# Recognition of a MoaD/ThiS family protein by a nanobody

The starting design was a 124-residue nanobody, numbered here sequentially along its chain, set against a MoaD/ThiS family protein from a Planctomycetaceae bacterium. All structures were computer models, and every effect on binding was predicted from them rather than measured.

Target sequence: MRIHVELPSSLLHESGATPQISVTASSPLDAVQQLGRRFPQLEKRLFDSEGHLFPYLTMLHNGHPLLPAQMRAVACQDGDKLEIMTLAGGG

Starting nanobody: QVKLEESGGGSVQTGGSLRLTCAASGRIIIVLPMGWFRQAPGKEREFVSGINMYTGRTGYADSVKGRFTISRDNAKNTVDLQMNSLKPEDTAIYYCAAIIYVITRGGSKVQLYWGQGTQVTVSS

Predicted starting complex, target first:
């Protein structure tokens, strides 16, 4: 499934990633894990040393917040939009 | 109208304790993560602590680990920051921040909100 990921500018500094990136993924968690593997600086800013998303991040799937359990369980559909928000980024 | 209000700031001596509280208010809101930042004079605002209101998972800046504890009351949309073993370098304005899912007339929105800040002063 082709997923359109939007990232806040605070996560992009010196990462090589663009604010909008498309990935082929089966779930929202799979999508952000693929981005972390592709862009090492994003991985450090998204995931702690145990592989969990930092607690100050929020993931939106088609404008609706995902609960942590939903990030693995929700199946992606073609054209889905995934947006990451952070407390640290402001606005 | 959504608002974040901090309370509990003040002055203490080195080694003292303070407890800050932040309350989110508004109609038909869901608070997602919530946390604390601080800004000392002449310095940039820095992360202190955060908590996911659903999972209860916490994060702390290295400078406060073991001394500060964040906790939540999801039913009241509040977080507390218990600050122990305070040092002069903890002196700052402490700001609450939250990402909040707000139900509006035309749909819903997820936005970042900031409080006005509360002063914490630690004397030597």

The nanobody lay across the target's strands and adjoining loops. In CDR1, Leu32 rested against target Thr58 and Pro65, and Pro33 against target Tyr56 and Leu87. CDR2 reached target Pro55, Leu67 and Pro68, and its Arg57 formed a salt bridge with target Asp48.

In CDR3, Ile99, Val110 and Leu112 together covered target Thr58, Leu60 and Met85 through Leu87, while Tyr101 hydrogen-bonded to target His64. Framework residues Phe37 and Phe47 added contacts with target Leu87, Ala88 and Tyr56.

Each variant carried substitutions in the nanobody and was compared with the incumbent, the best design up to that point.

## Leucine 32 to phenylalanine, asparagine 52 to arginine

Changing leucine 32 to phenylalanine and asparagine 52 to arginine produced far looser predicted binding than the starting design. The originals had touched target Thr58, Pro65 and Pro55, but the variant could not be placed reliably. Both replacements were larger, so crowding was plausible, though neither could be singled out. The pair was discarded.

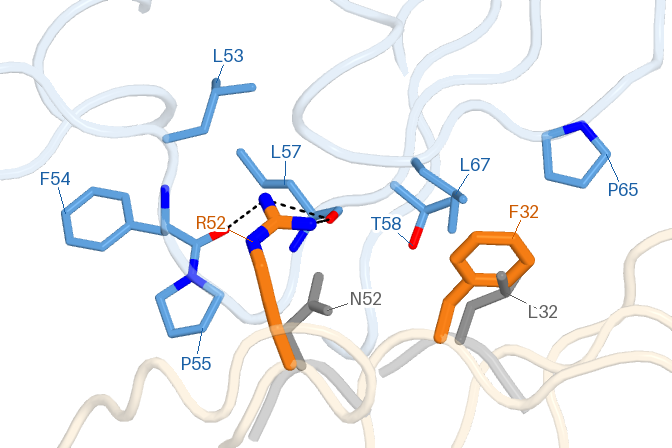
Phe32 and Arg52 are shown near target Pro55, Thr58 and Pro65, with old side chains gray, new ones orange and target residues blue. In every panel, a dashed line is a polar contact in that particular model; some don't hold up in repeat predictions, and the text doesn't count them.

## Valine 31 to isoleucine

With valine 31 changed to isoleucine, predicted affinity held about steady. Neither side chain at this CDR1 position made lasting contact with the target, so the extra carbon apparently had nothing to bury. The incumbent stayed.

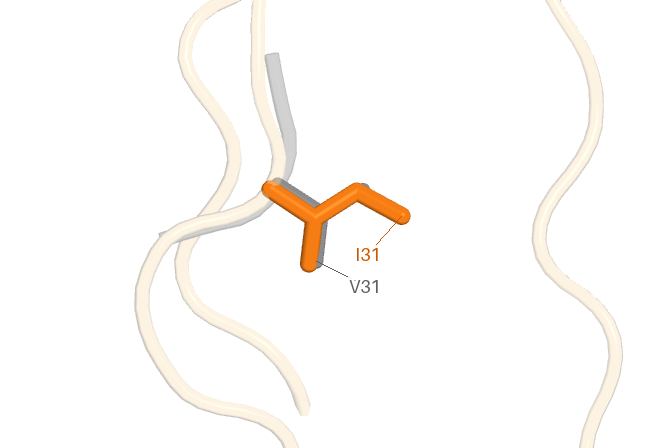
Valine 31 to isoleucine is shown, with no target residue near enough to draw.

## Proline 33 to asparagine

Once proline 33 became asparagine, expected affinity was essentially unchanged. The amide hydrogen-bonded to the backbone of target Pro55 and Leu57 and still touched Leu87. However, proline's contact with target Tyr56 disappeared, as did that of nanobody Leu32 with target Thr58. Gains and losses seemed to cancel, and the substitution was not adopted.

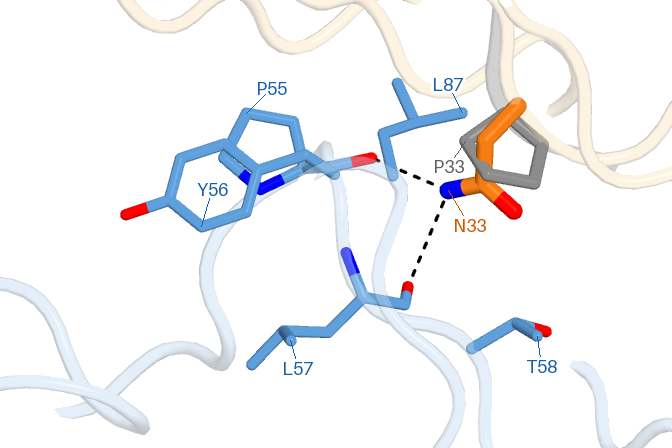
Proline 33 to asparagine is shown beside target Pro55, Tyr56, Leu57 and Leu87.

## Asparagine 52 to methionine, isoleucine 99 to valine

Asparagine 52 to methionine with isoleucine 99 to valine gave much looser predicted binding than the incumbent. Asn52 had met target Pro55, and Ile99 had spanned target Thr58 and Met85 through Leu87. No dependable arrangement emerged, leaving each substitution's share unknown, and both were dropped.

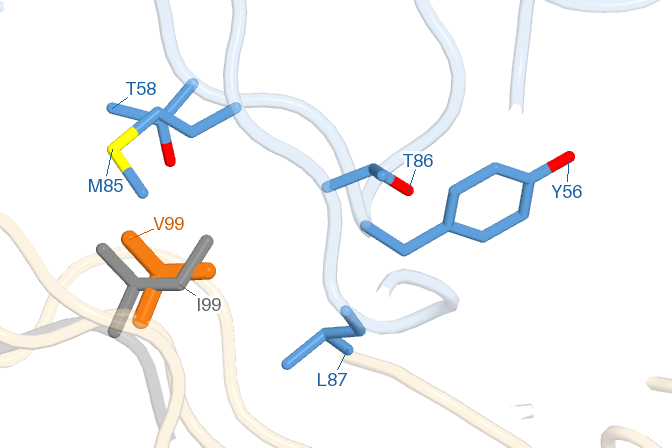
Isoleucine 99 to valine is shown among target Thr58, Met85, Thr86 and Leu87.

## Proline 33 to tryptophan, leucine 112 to serine

With proline 33 changed to tryptophan and leucine 112 to serine, computed affinity fell sharply. Both originals had touched target Leu87, and the modelled complex became uncertain. The bulky indole, the loss of a nonpolar CDR3 side chain, or both could have been responsible. Neither was kept.

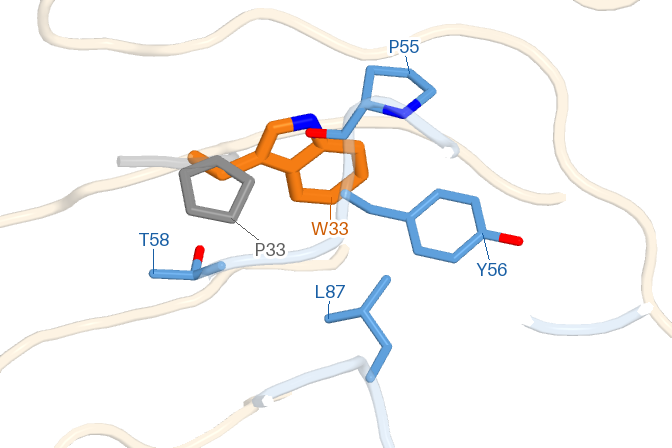
Proline 33 to tryptophan is shown near target Tyr56 and Leu87.

## Valine 31 to isoleucine, glycine 59 to isoleucine

Once valine 31 and glycine 59 both became isoleucine, predicted affinity was much higher. Gly59, in CDR2, had only grazed target Pro55, whereas Ile59 nestled against target Phe54, Pro55 and Tyr56. Nanobody Phe47 lost target Tyr56, and nanobody Arg57 lost target His52.

Ile31 still made no lasting contact and had been neutral alone, so the gain most likely came from Ile59 covering the nonpolar rings of this target loop. The variant became the incumbent, carrying both substitutions forward.

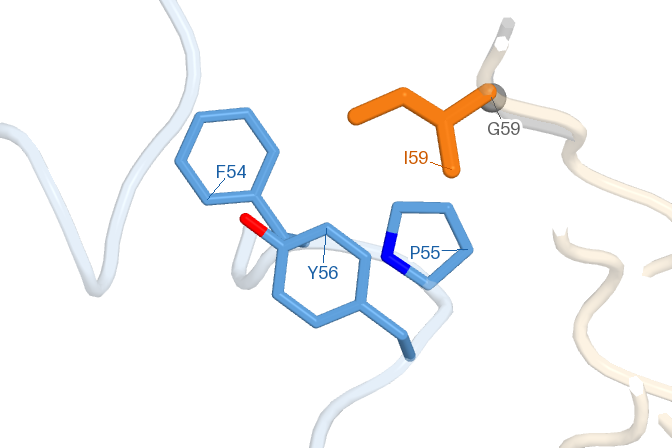
Glycine 59 to isoleucine is shown against target Phe54, Pro55 and Tyr56.

## Proline 33 to tyrosine

Proline 33 to tyrosine produced far looser modelled binding than the new incumbent. Proline had fitted against target Tyr56 and Leu87, while the variant found no convincing fit. As with tryptophan, an aromatic ring was perhaps too large for the space. Proline was retained.

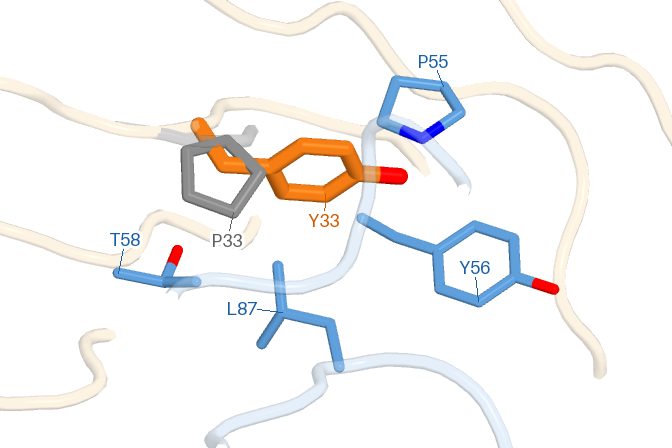
Proline 33 to tyrosine is shown near target Tyr56 and Leu87.

## Isoleucine 59 to leucine, isoleucine 99 to tryptophan

With isoleucine 59 changed to leucine and isoleucine 99 to tryptophan, predicted affinity dropped steeply. Leu59 kept target Tyr56 but lost Phe54 and Pro55. Trp99 touched target Met85 and Leu87 and hydrogen-bonded to the Thr86 backbone, but lost Thr58. Both sites stayed hydrophobic, suggesting that shape mattered, although the effects could not be separated. Both isoleucines stayed.

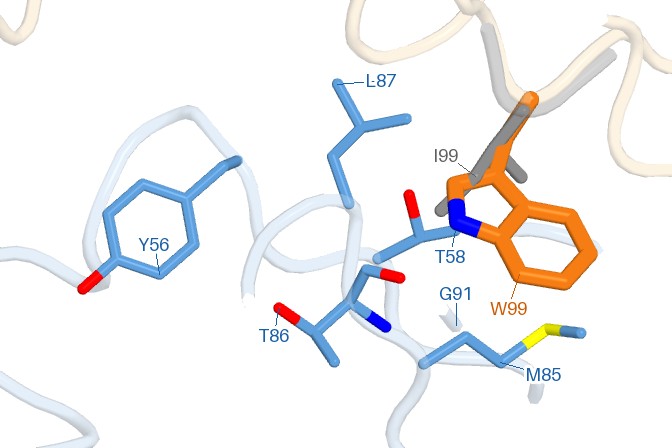
Isoleucine 99 to tryptophan is shown among target Thr58, Met85, Thr86 and Leu87.

## Glycine 35 to phenylalanine

Once glycine 35 became phenylalanine, expected affinity was far lower. This CDR1 glycine had scarcely reached target Leu87. The ring met both Leu87 and Tyr56, while nanobody Asn52 gained a hydrogen bond to the target Pro55 backbone and nanobody Trp114 reached Leu87.

Yet nanobody Pro33, Phe37 and Ile99 lost target Leu87, Ala88 and Thr86, respectively. The ring seemed to displace established packing, and it was rejected.

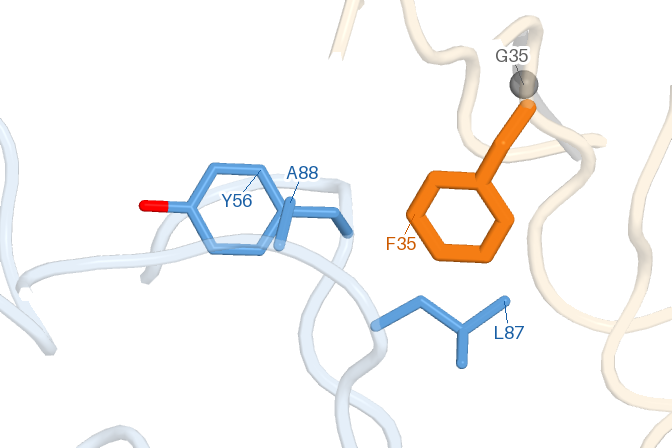
Glycine 35 to phenylalanine is shown beside target Tyr56, Leu87 and Ala88.

## Threonine 55 to leucine

Threonine 55 to leucine gave looser predicted binding than the incumbent. Either side chain at this CDR2 position rested on the target's helical Pro68, so the contacts did not explain the decline. Threonine remained.

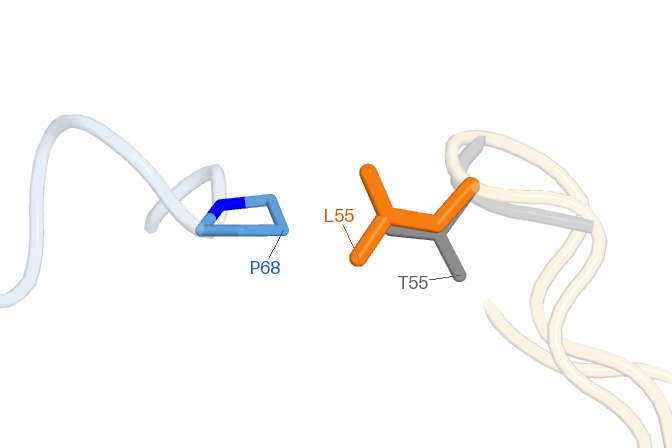
Threonine 55 to leucine is shown next to target Pro68.

## Isoleucine 99 to valine

With isoleucine 99 changed to valine on its own, computed affinity fell. Valine still touched target Thr58 and Met85 but no longer Thr86 or Leu87. Being one carbon shorter, it apparently could not span the patch that isoleucine covered, and it was not adopted.

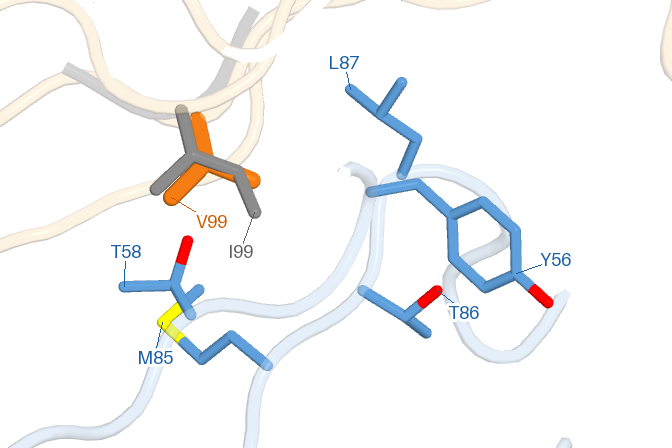
Isoleucine 99 to valine is shown with target Thr58, Met85, Thr86 and Leu87.

## Threonine 58 to valine

Once nanobody threonine 58 became valine, predicted affinity was about the same. These similarly shaped side chains only brushed target Pro55, so exchanging a hydroxyl for a methyl at this edge of CDR2 seemed immaterial. The incumbent stood.

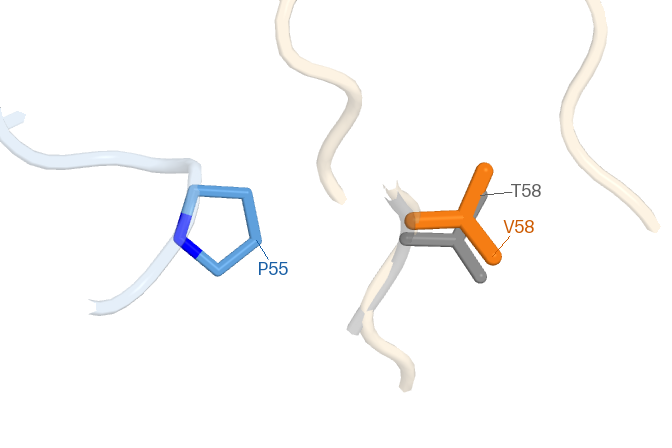
Nanobody threonine 58 to valine is shown near target Pro55.

## Proline 33 to glycine

Proline 33 to glycine produced much looser predicted binding than the incumbent, with no trustworthy model of the complex. Glycine removed the ring that had met target Tyr56 and Leu87, probably loosened CDR1, and lacked asparagine's compensating amide. Too little side chain appeared as costly here as too much, and the variant was discarded.

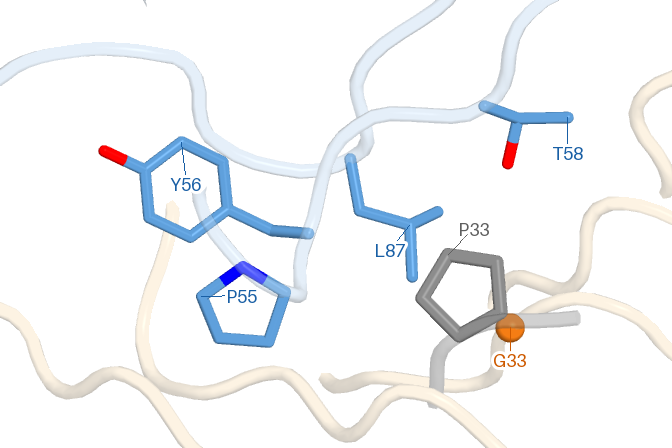
Proline 33 to glycine is shown near target Tyr56 and Leu87.

## Isoleucine 51 to phenylalanine

With isoleucine 51 changed to phenylalanine, modelled affinity declined. Isoleucine had skimmed target Pro55, and phenylalanine made no lasting contact. Nanobody Asn52 gained a hydrogen bond to that proline's backbone, but nanobody Tyr54 lost target Pro68. The ring may have acted indirectly by shifting CDR2. It was not kept.

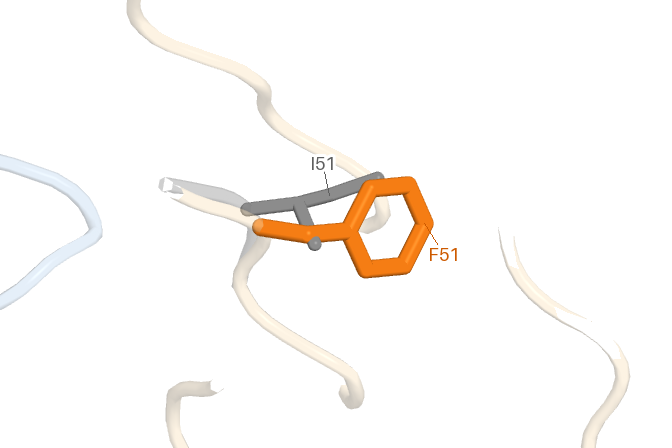
Isoleucine 51 to phenylalanine is shown, with no target residue within drawing range.

## Alanine 98 to threonine

Once alanine 98 became threonine, expected affinity was much lower. Both residues lay at the fringe of target Leu87, and the contacts offered no explanation. A branched side chain might have strained the base of CDR3. Alanine stayed.

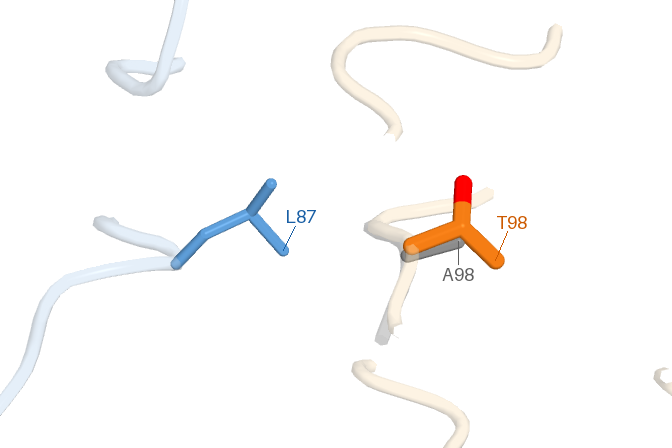
Alanine 98 to threonine is shown near target Leu87.

## Glycine 35 to tyrosine

Glycine 35 to tyrosine gave far looser predicted binding than the incumbent. Where glycine had been marginal, tyrosine touched target Tyr56, Leu87 and Ala88 and hydrogen-bonded to the Tyr56 and Leu87 backbone. Nanobody Trp114 also reached Leu87. However, nanobody Pro33 and Ile99 lost Leu87, and nanobody Phe37 lost Ala88. As with phenylalanine, the ring seemed to gain contacts at its neighbors' expense, so glycine remained.

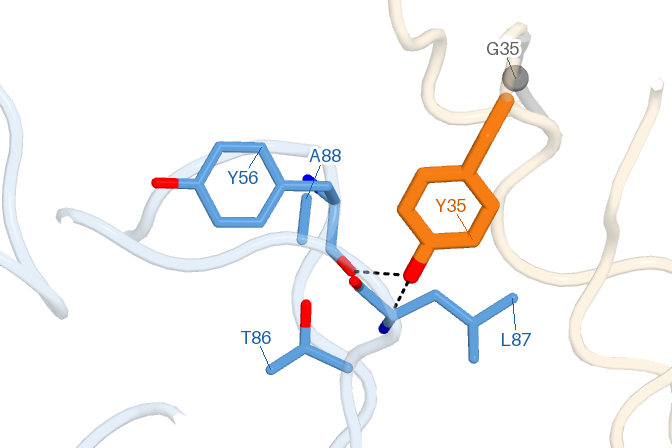
Glycine 35 to tyrosine is shown among target Tyr56, Leu87 and Ala88.

## Proline 33 to asparagine, alongside Ile31 and Ile59

With proline 33 changed to asparagine in this incumbent, predicted affinity rose. As before, the amide bonded to the backbone of target Pro55 and Leu57 and kept Leu87, while its Tyr56 contact and nanobody Leu32's contact with target Thr58 were lost. This time nanobody Arg57 regained target His52, with a hydrogen bond.

Ile59 now covered Tyr56, which may have made proline's packing dispensable and turned an even trade into a gain. The variant became the incumbent.

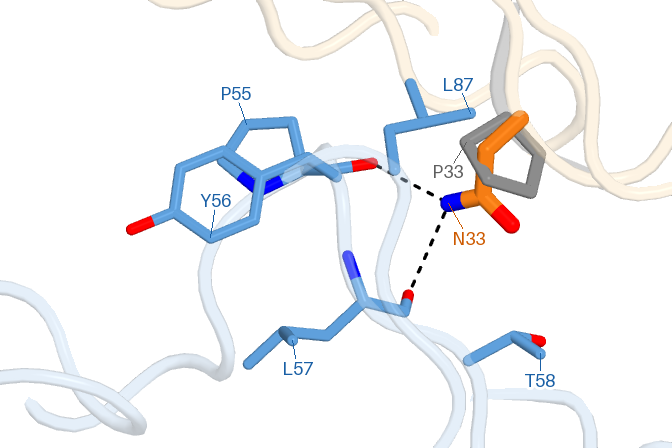
Proline 33 to asparagine is shown with target Pro55, Tyr56, Leu57 and Leu87.

## Alanine 97 to serine

Once alanine 97 became serine, computed affinity was higher. At the base of CDR3, alanine had hardly reached target Leu87, whereas serine lay against it and hydrogen-bonded to its backbone. Nanobody Trp114 also gained target Ala88. The small hydroxyl apparently found a partner without crowding its neighbors, and it was kept.

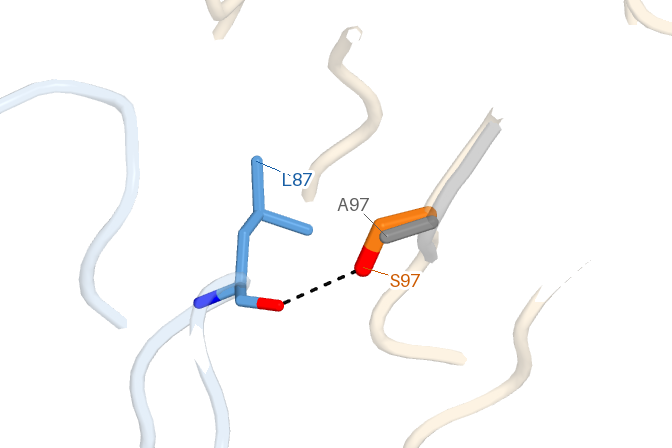
Alanine 97 to serine is shown beside target Leu87.

## The resulting design

This variant was the best overall, carrying Ile31, Asn33, Ile59 and Ser97. Its predicted binding was far stronger than the starting design's, and its interface was modelled with confidence. In that model, Asn33 also hydrogen-bonded to target Thr58, and Arg57 formed salt bridges with target Asp48 and Glu50.

Final nanobody: QVKLEESGGGSVQTGGSLRLTCAASGRIIIILNMGWFRQAPGKEREFVSGINMYTGRTIYADSVKGRFTISRDNAKNTVDLQMNSLKPEDTAIYYCSAIIYVITRGGSKVQLYWGQGTQVTVSS

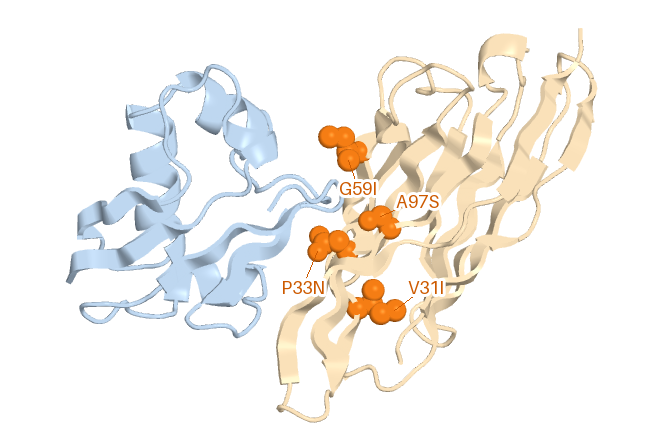
The final complex is shown with the target pale blue, the nanobody pale orange and the substituted side chains as orange spheres.

## What the target wants from a binder

The predictions favored close-fitting nonpolar side chains on two target patches: isoleucine at nanobody position 59 against Phe54, Pro55 and Tyr56, and isoleucine at 99 across Thr58 and Met85 through Leu87. They also favored compact polar groups facing the target's backbone, with asparagine at 33, once Ile59 was present, and serine at 97. Nanobody Phe37, Arg57, Tyr101 and Val110 supplied further contacts but were never varied.

The predictions disfavored aromatic rings at nanobody positions 33, 35 and 51, glycine at 33, leucine at 55, threonine at 98 and valine at 99. Conservative changes at 31 and 58 mattered little. Around target Leu87 especially, the models favored additions that preserved the surrounding packing over large side chains that displaced it.